The binder covers a helical surface of the bacterial large ribosomal subunit protein uL29, where exposed hydrophobic side chains lie beside positively charged lysine and arginine. It is an antibody Fv, with its VH and VL chains each numbered sequentially rather than by an antibody scheme.

Target: MAKKKDIRDMSNDQLTDQLSVLRKDLFNYEIEKLSGQLADTSQISKAKKNIARVKTLINKFNKDGEATNA

Starting design: VH: QVQLVQSGAEVKKPGASVKVSCKASGYTFTDYVMHWVRQAPGQGLEWMGYIYAKKGVIKYNEKFRGKATMTSDTSASTAYMELSSLRSDDTAVYYCARGDPAIGGFDYWGQGTTVTVSS VL: DIVMTQSPSTLSASVGDRVTITCKASQDILGTLAWYQQKPGKAPKLLISDVITLMSGVPSRFSGSGSGTEFTLTISSLQPDDFATYFCQQLTVLSSTFGQGTKLEIK

In silico complex, binder last:
Amino acid sequence: MAKKKDIRDMSNDQLTDQLSVLRKDLFNYEIEKLSGQLADTSQISKAKKNIARVKTLINKFNKDGEATNA
Amino acid sequence: QVQLVQSGAEVKKPGASVKVSCKASGYTFTDYVMHWVRQAPGQGLEWMGYIYAKKGVIKYNEKFRGKATMTSDTSASTAYMELSSLRSDDTAVYYCARGDPAIGGFDYWGQGTTVTVSS
Amino acid sequence: DIVMTQSPSTLSASVGDRVTITCKASQDILGTLAWYQQKPGKAPKLLISDVITLMSGVPSRFSGSGSGTEFTLTISSLQPDDFATYFCQQLTVLSSTFGQGTKLEIK
């Protein structure tokens, strides 16, 4: 089983791209739920959690960059 | 060049209906969501709903369910909104606006269609 | 339903001032927060998406910040072109809500 890329190893640009992907995924899952086509509704909460994790890492990355910016 | 061009201003009597069009160009119509937003004179912005043609999904703000009917013609890259049983408080500017799920905002707007309902 | 509350409703300021407009969500918005500028007779213009992302062609004196339920739009040095009405917006697949607007007037 291939392991997915650890988001903690991503650059700020990669995290921003990942955020866009996750937002599009969440949108598609919620569309599927509205049309009755989403088999696993837990995907919505998983996507929301992943978005929150990525946003936390973006904030941490910006704070780390700010702290070293002297 | 992304552009949304709406149909012209309308003056209607109470009880009539009106159908506003929004022709999109410069992008693949089905890849984006088309939203409708109204603005009554001197008022703020009020989201009315969207149509996502790729999936055949239409979502209404419950305030406008039964008042507004959203449709699209994908071959013409055109979205439509019909307002029925018009009343004077339906007087507003009606905008179409493109939504990109990845951006989280409406990056392109039509010029607006003024609908005036008066006796 | 998610309620977006802007403050202040009207803001008087002079060219060169730093101004801040606040938008508060009734619950955590995991979607997107956007800021719009609207001038009389014109459609709204998207300034900022994703709380902080400045749209192409928007002057760098505009910035966004915030997290959780509280967000701000800041204009670091007002220019004559910035006198307008500003709206915040939340957007999910289920709904979108705009704040009631903040009219930025010349003092």

All complex structures here are predictions, and every effect on binding is computed from them, not measured. Each variant is built on the running best, initially the starting design, and compared with it.

## Variant 1: VL 93

Problem: In CDR-L3, VL V93 rests against target F27, E30 and I31. What does V to Y at position 93 do?

Solution: Predicted affinity is lower. No reliable binding pose emerges, perhaps because tyrosine is too bulky here.

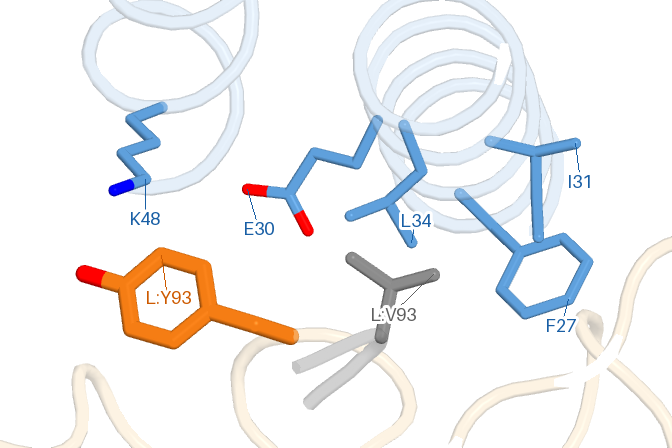
VL V to Y at position 93, overlaid on the earlier pose, with the old side chain gray, the new one orange and target F27, E30, I31, L34 and K48 blue. Each close-up shows one of several predicted models, with close polar atoms joined by dashes; only those that persist from model to model count as bonds in the text.

## Variant 2: VH 52

Problem: VH Y52, in CDR-H2, lies against target F27 and I31. Does Y to F at position 52 matter?

Solution: The replacement is predicted to be tolerated, without a gain. Phenylalanine keeps both contacts, suggesting that the hydroxyl is dispensable.

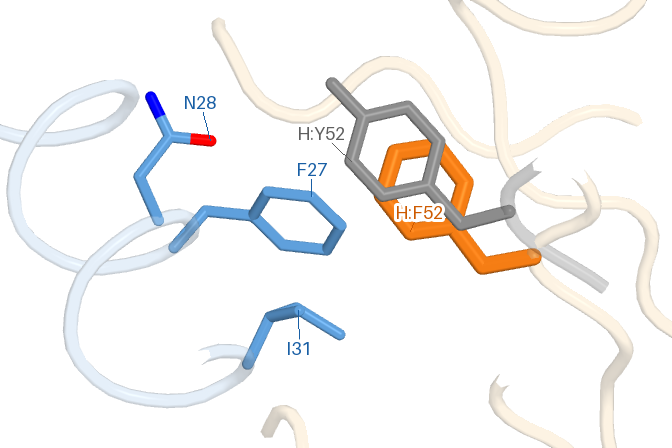
VH Y to F at position 52, beside target F27, N28 and I31.

## Variant 3: VH 52 and VL 94

Problem: VH Y52 meets target F27 and I31, while VL L94 in CDR-L3 meets target L34. What about VH Y to A at position 52 with VL L to Y at position 94?

Solution: Predicted affinity is about unchanged. VH A52 only grazes target I31, and VL Y94 contacts target L34. One replacement might offset the other, but neither is isolated.

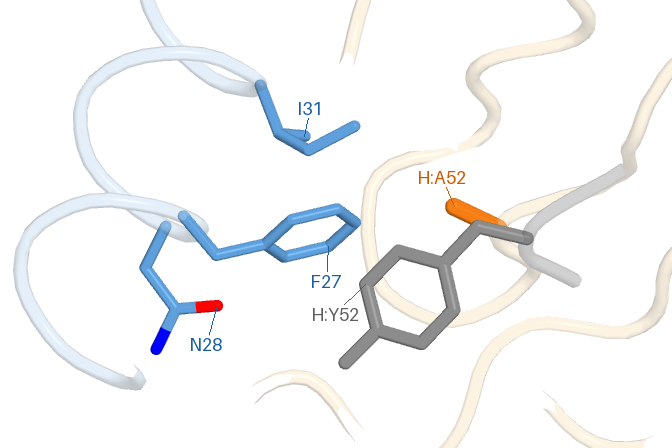
VH Y to A at position 52, near target F27, N28 and I31.

## Variant 4: VH 101 and 102

Problem: In CDR-H3, VH P101 touches target F27 and VH A102 touches target S20. How does P to L at position 101 fare with A to Y at position 102?

Solution: The pair is predicted to destabilize the complex. The binder cannot be placed confidently, and either added bulk or lost proline rigidity could be responsible.

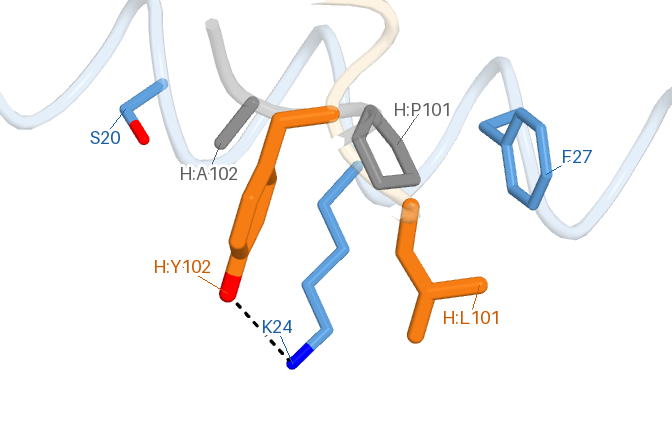
VH P to L at position 101 and A to Y at position 102, with target S20, K24 and F27.

## Variant 5: VH 102

Problem: VH A102 sits against target S20. What follows from A to Q at position 102 alone?

Solution: This variant underperforms in silico. Its pose is uncertain, but a longer side chain may not fit so near the helix.

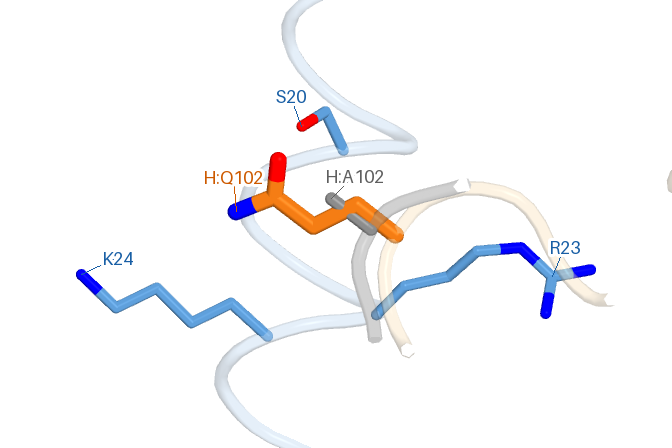
VH A to Q at position 102, facing target S20, R23 and K24.

## Variant 6: VH 102

Problem: At that same contact with target S20, what about VH A to S at position 102?

Solution: Predicted affinity holds about level. Serine preserves the contact, probably because it is small. Elsewhere, VL D50 gains a salt bridge to target K55.

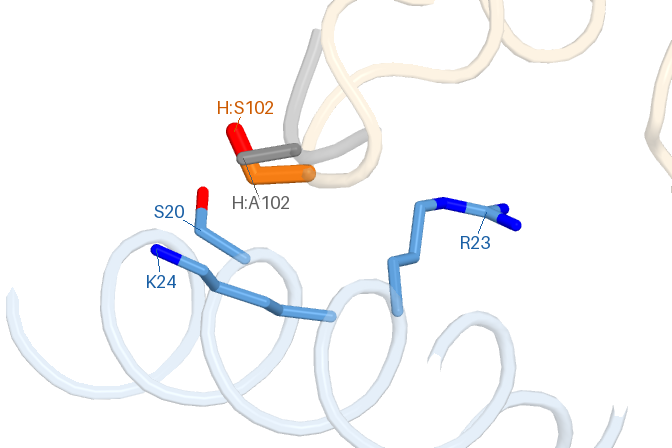
VH A to S at position 102, with target S20, R23 and K24.

## Variant 7: VL 30

Problem: VL L30, in CDR-L1, leans on target K48. What does L to I at position 30 change?

Solution: The replacement is neutral in silico. Isoleucine, similarly nonpolar, makes the same contact.

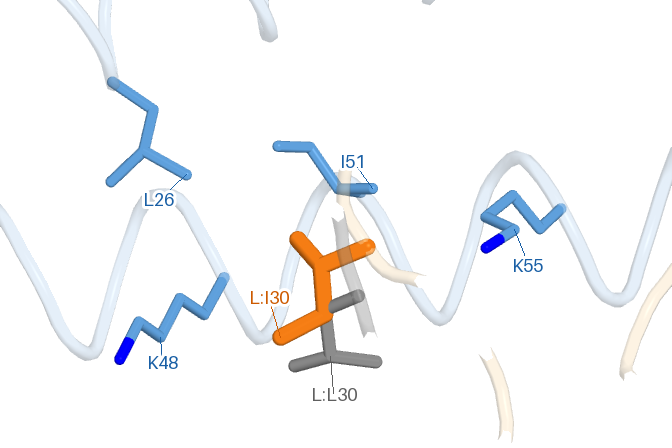
VL L to I at position 30, among target L26, K48, I51 and K55.

## Variant 8: VH 50

Problem: VH Y50, in CDR-H2, only brushes target I31 and L34. How does Y to P at position 50 fare?

Solution: It is predicted to be tolerated, with no advantage. Proline makes no consistent contact, suggesting that the tyrosine contributes little. Elsewhere, VH A102 reaches target K24, VL I52 reaches target N62, and VL D50 pairs with target K55.

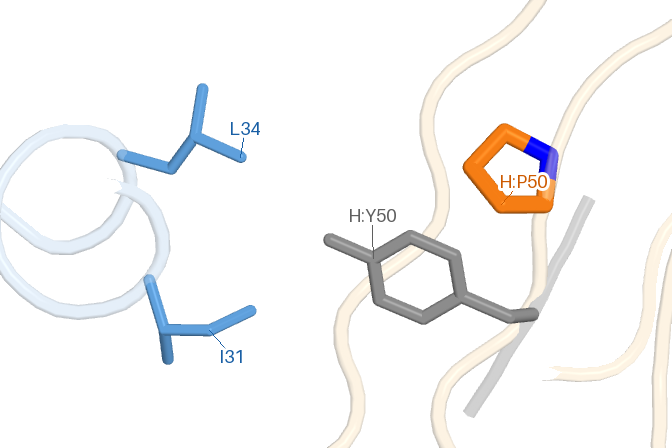
VH Y to P at position 50, near target I31 and L34.

## Variant 9: VL 30

Problem: VL L30 contacts target K48. What happens with an aromatic ring, L to F at position 30?

Solution: Predicted affinity stays much the same. Phenylalanine retains the contact and adds a backbone hydrogen bond with target R23, without evident benefit.

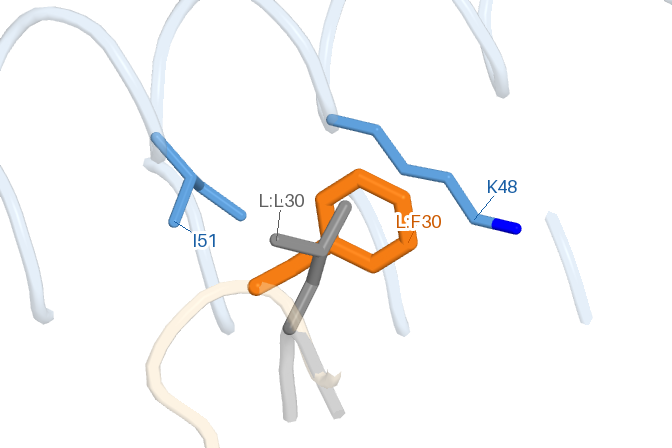
VL L to F at position 30, beside target K48 and I51.

## Variant 10: VH 102 and VL 50

Problem: VH A102 touches target S20, and VL D50 in CDR-L2 forms a salt bridge with target R23. What about VH A to G at position 102 with VL D to E at position 50?

Solution: The pair roughly matches the running best in silico. VH G102 makes backbone hydrogen bonds with target S20 and R23, while VL E50 forms salt bridges with target R23 and K55. The contacts do not explain why no gain follows.

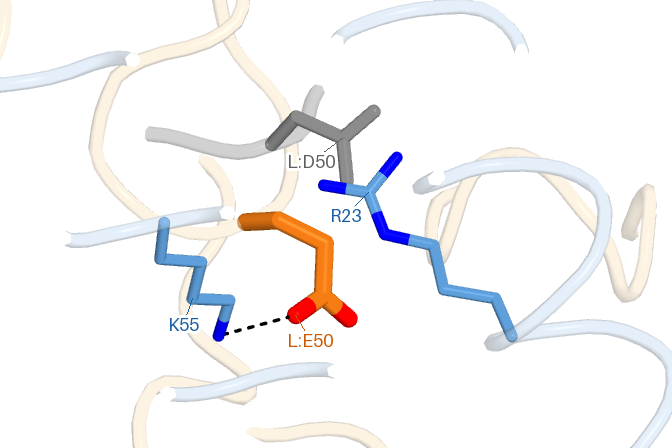
VL D to E at position 50, with target R23 and K55.

## Variant 11: VH 52

Problem: VH Y52 covers target F27 and I31. What does Y to G at position 52 do?

Solution: The predicted loss is large, and no dependable pose emerges. Since alanine is tolerated in variant 3, albeit with a second replacement, glycine's flexibility may matter beyond the missing ring.

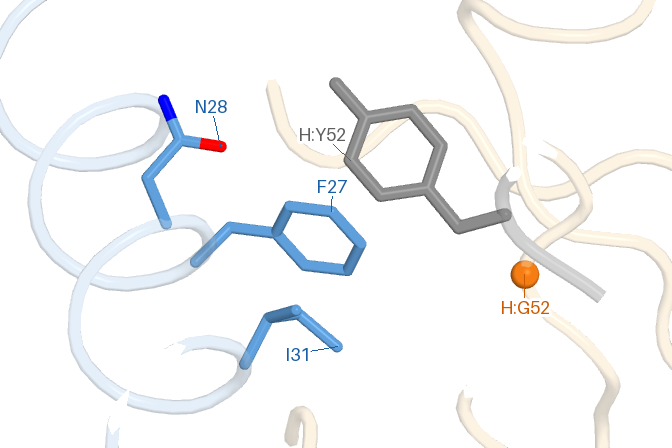
VH Y to G at position 52, with target F27, N28 and I31.

## Variant 12: VH 101 and VL 93

Problem: VH P101 and VL V93 both touch target F27, and the valine also meets target E30 and I31. How does VH P to I at position 101 fare with VL V to K at position 93?

Solution: Together they are predicted to be damaging. The pose is unresolved, and the cause could be an altered loop, a charge on a hydrophobic patch, or both.

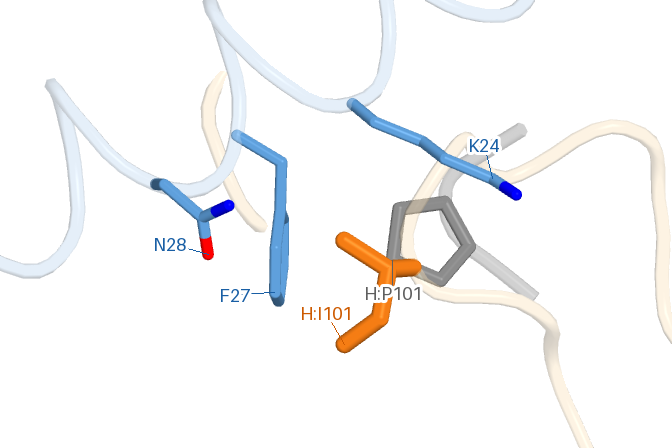
VH P to I at position 101, near target K24, F27 and N28.

## Variant 13: VH 50 and VL 31

Problem: VH Y50 skims target I31 and L34, and VL G31 in CDR-L1 has a backbone hydrogen bond with target R23. What about VH Y to N at position 50 with VL G to S at position 31?

Solution: There is no clear predicted gain or loss. VH N50 lacks a lasting contact, and the backbone bond at VL S31 switches to target K55. VH A102 adds a backbone bond with target S20, and VL V93 reaches target L26. These shifts may balance out.

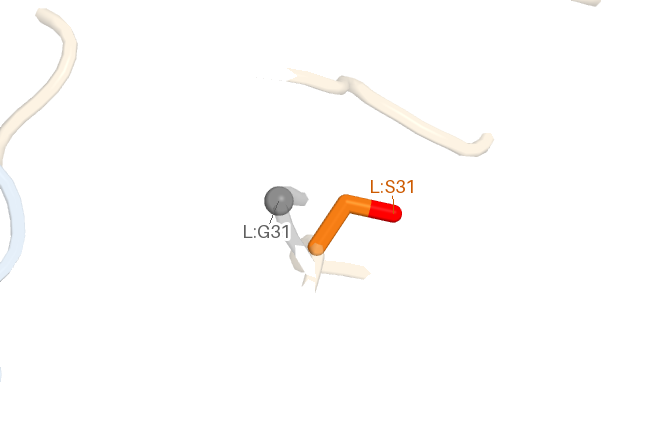
VL G to S at position 31, with no target residue close enough to draw.

## Variant 14: VL 30

Problem: VL L30 lies against target K48. What does L to E at position 30 do?

Solution: Predicted affinity is much higher, and this becomes the running best. Glutamate keeps the packing and adds a salt bridge to target K48. Charge pairing likely explains the gain, since isoleucine and phenylalanine bring none. VL D50 also pairs with target K55, but that occurs in neutral variants too.

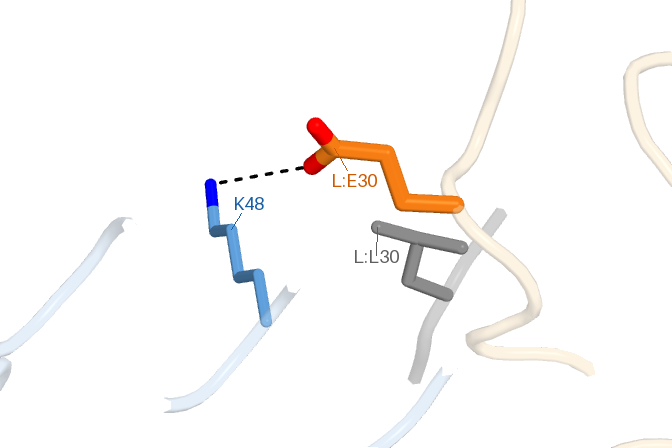
VL L to E at position 30, beside target K48.

## Variant 15: VH 52

Problem: With VL E30 carried forward, how does VH Y to T at position 52 fare, where tyrosine contacts target F27 and I31?

Solution: It underperforms in silico. Threonine scarcely reaches either residue. VH Y50 gains contact with target I31 as VH K55 loses it, while VL G31 loses its bond to target R23 and VL D50 its contact with target L19. Lost ring packing may contribute, although the alanine variant suggests that size is not everything.

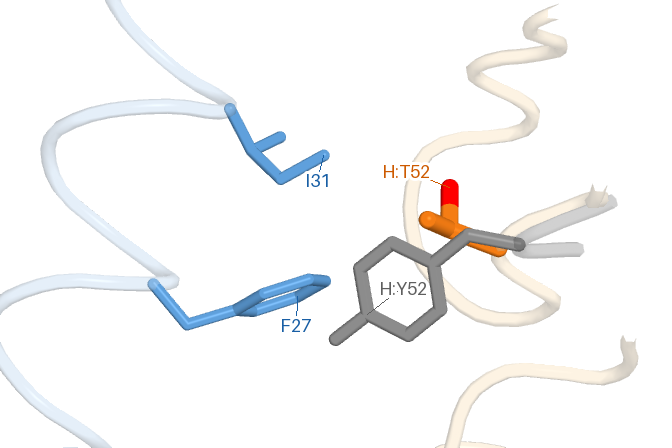
VH Y to T at position 52, facing target F27 and I31.

## Variant 16: VL 53 and 94

Problem: VL T53, in CDR-L2, hardly reaches target L19, while VL L94 rests on target L34. What about T to I at position 53 with L to N at position 94?

Solution: The pair is predicted to stabilize the complex, and both join the running best. VL I53 nestles against target L19 and I58, while VL N94 only grazes target L34. VL I52 reaches target N59, VL D50 gains a backbone hydrogen bond with target K55, and VL G31 loses its bond to target R23. The new hydrophobic packing plausibly helps, but neither replacement is tested alone.

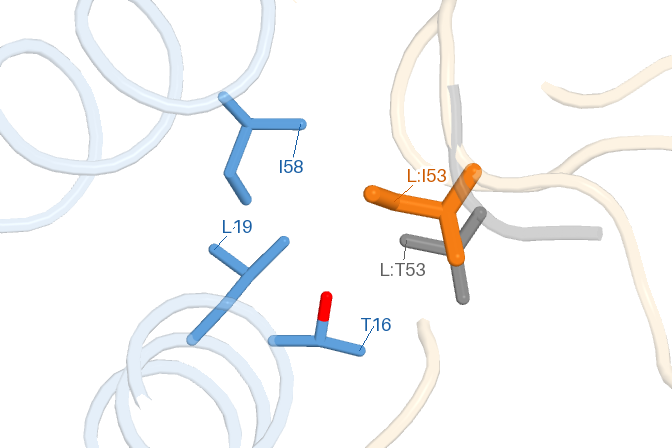
VL T to I at position 53, among target T16, L19 and I58.

## Variant 17: VH 104

Problem: VH G104, in CDR-H3, has no persistent target contact. What does G to I at position 104 do?

Solution: It is predicted to be advantageous and is kept. Isoleucine presses against target R23, probably exploiting the arginine's nonpolar stem. VL D50 loses its packing there but retains the salt bridge.

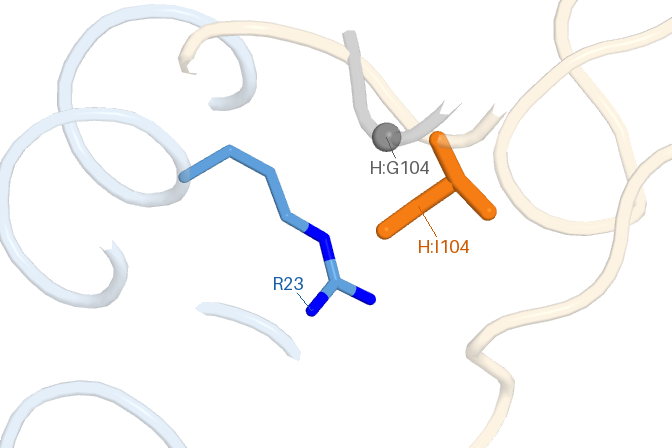
VH G to I at position 104, beside target R23.

## What the target wants

Variant 17 is the overall best, with far higher predicted affinity than the start. In VL it carries L to E at position 30, T to I at position 53 and L to N at position 94, and in VH, G to I at position 104.

Final design: VH: QVQLVQSGAEVKKPGASVKVSCKASGYTFTDYVMHWVRQAPGQGLEWMGYIYAKKGVIKYNEKFRGKATMTSDTSASTAYMELSSLRSDDTAVYYCARGDPAIIGFDYWGQGTTVTVSS VL: DIVMTQSPSTLSASVGDRVTITCKASQDIEGTLAWYQQKPGKAPKLLISDVIILMSGVPSRFSGSGSGTEFTLTISSLQPDDFATYFCQQLTVNSSTFGQGTKLEIK

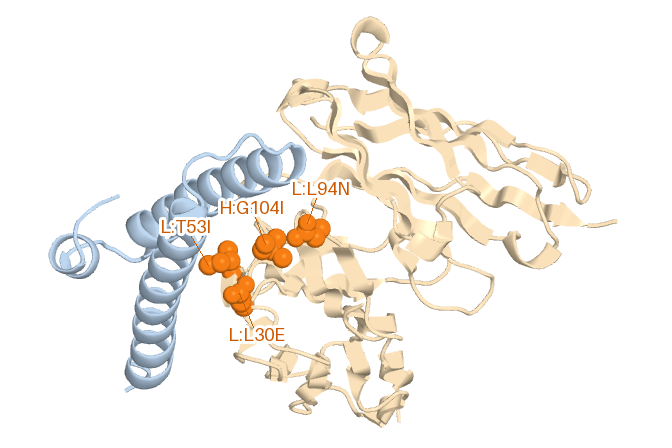
The whole final complex, with the target pale blue, the binder pale orange and side chains that differ from the start as orange spheres.

The predictions favor acidic side chains opposite the target's basic ones: VL E30 for target K48, and VL D50 for target R23 and K55. They also favor nonpolar packing, with VH I104 on target R23 and, in a design also carrying VL N94, VL I53 on target L19 and I58.

Around target F27 and I31, the models support keeping an aromatic ring at VH 52, proline at VH 101 and compact valine at VL 93, although the proline is only replaced in pairs. VH 102 suits a small residue, while VH 50 is permissive. The predictions disfavor glycine or threonine at VH 52, long side chains at VH 102, and tyrosine or possibly lysine at VL 93.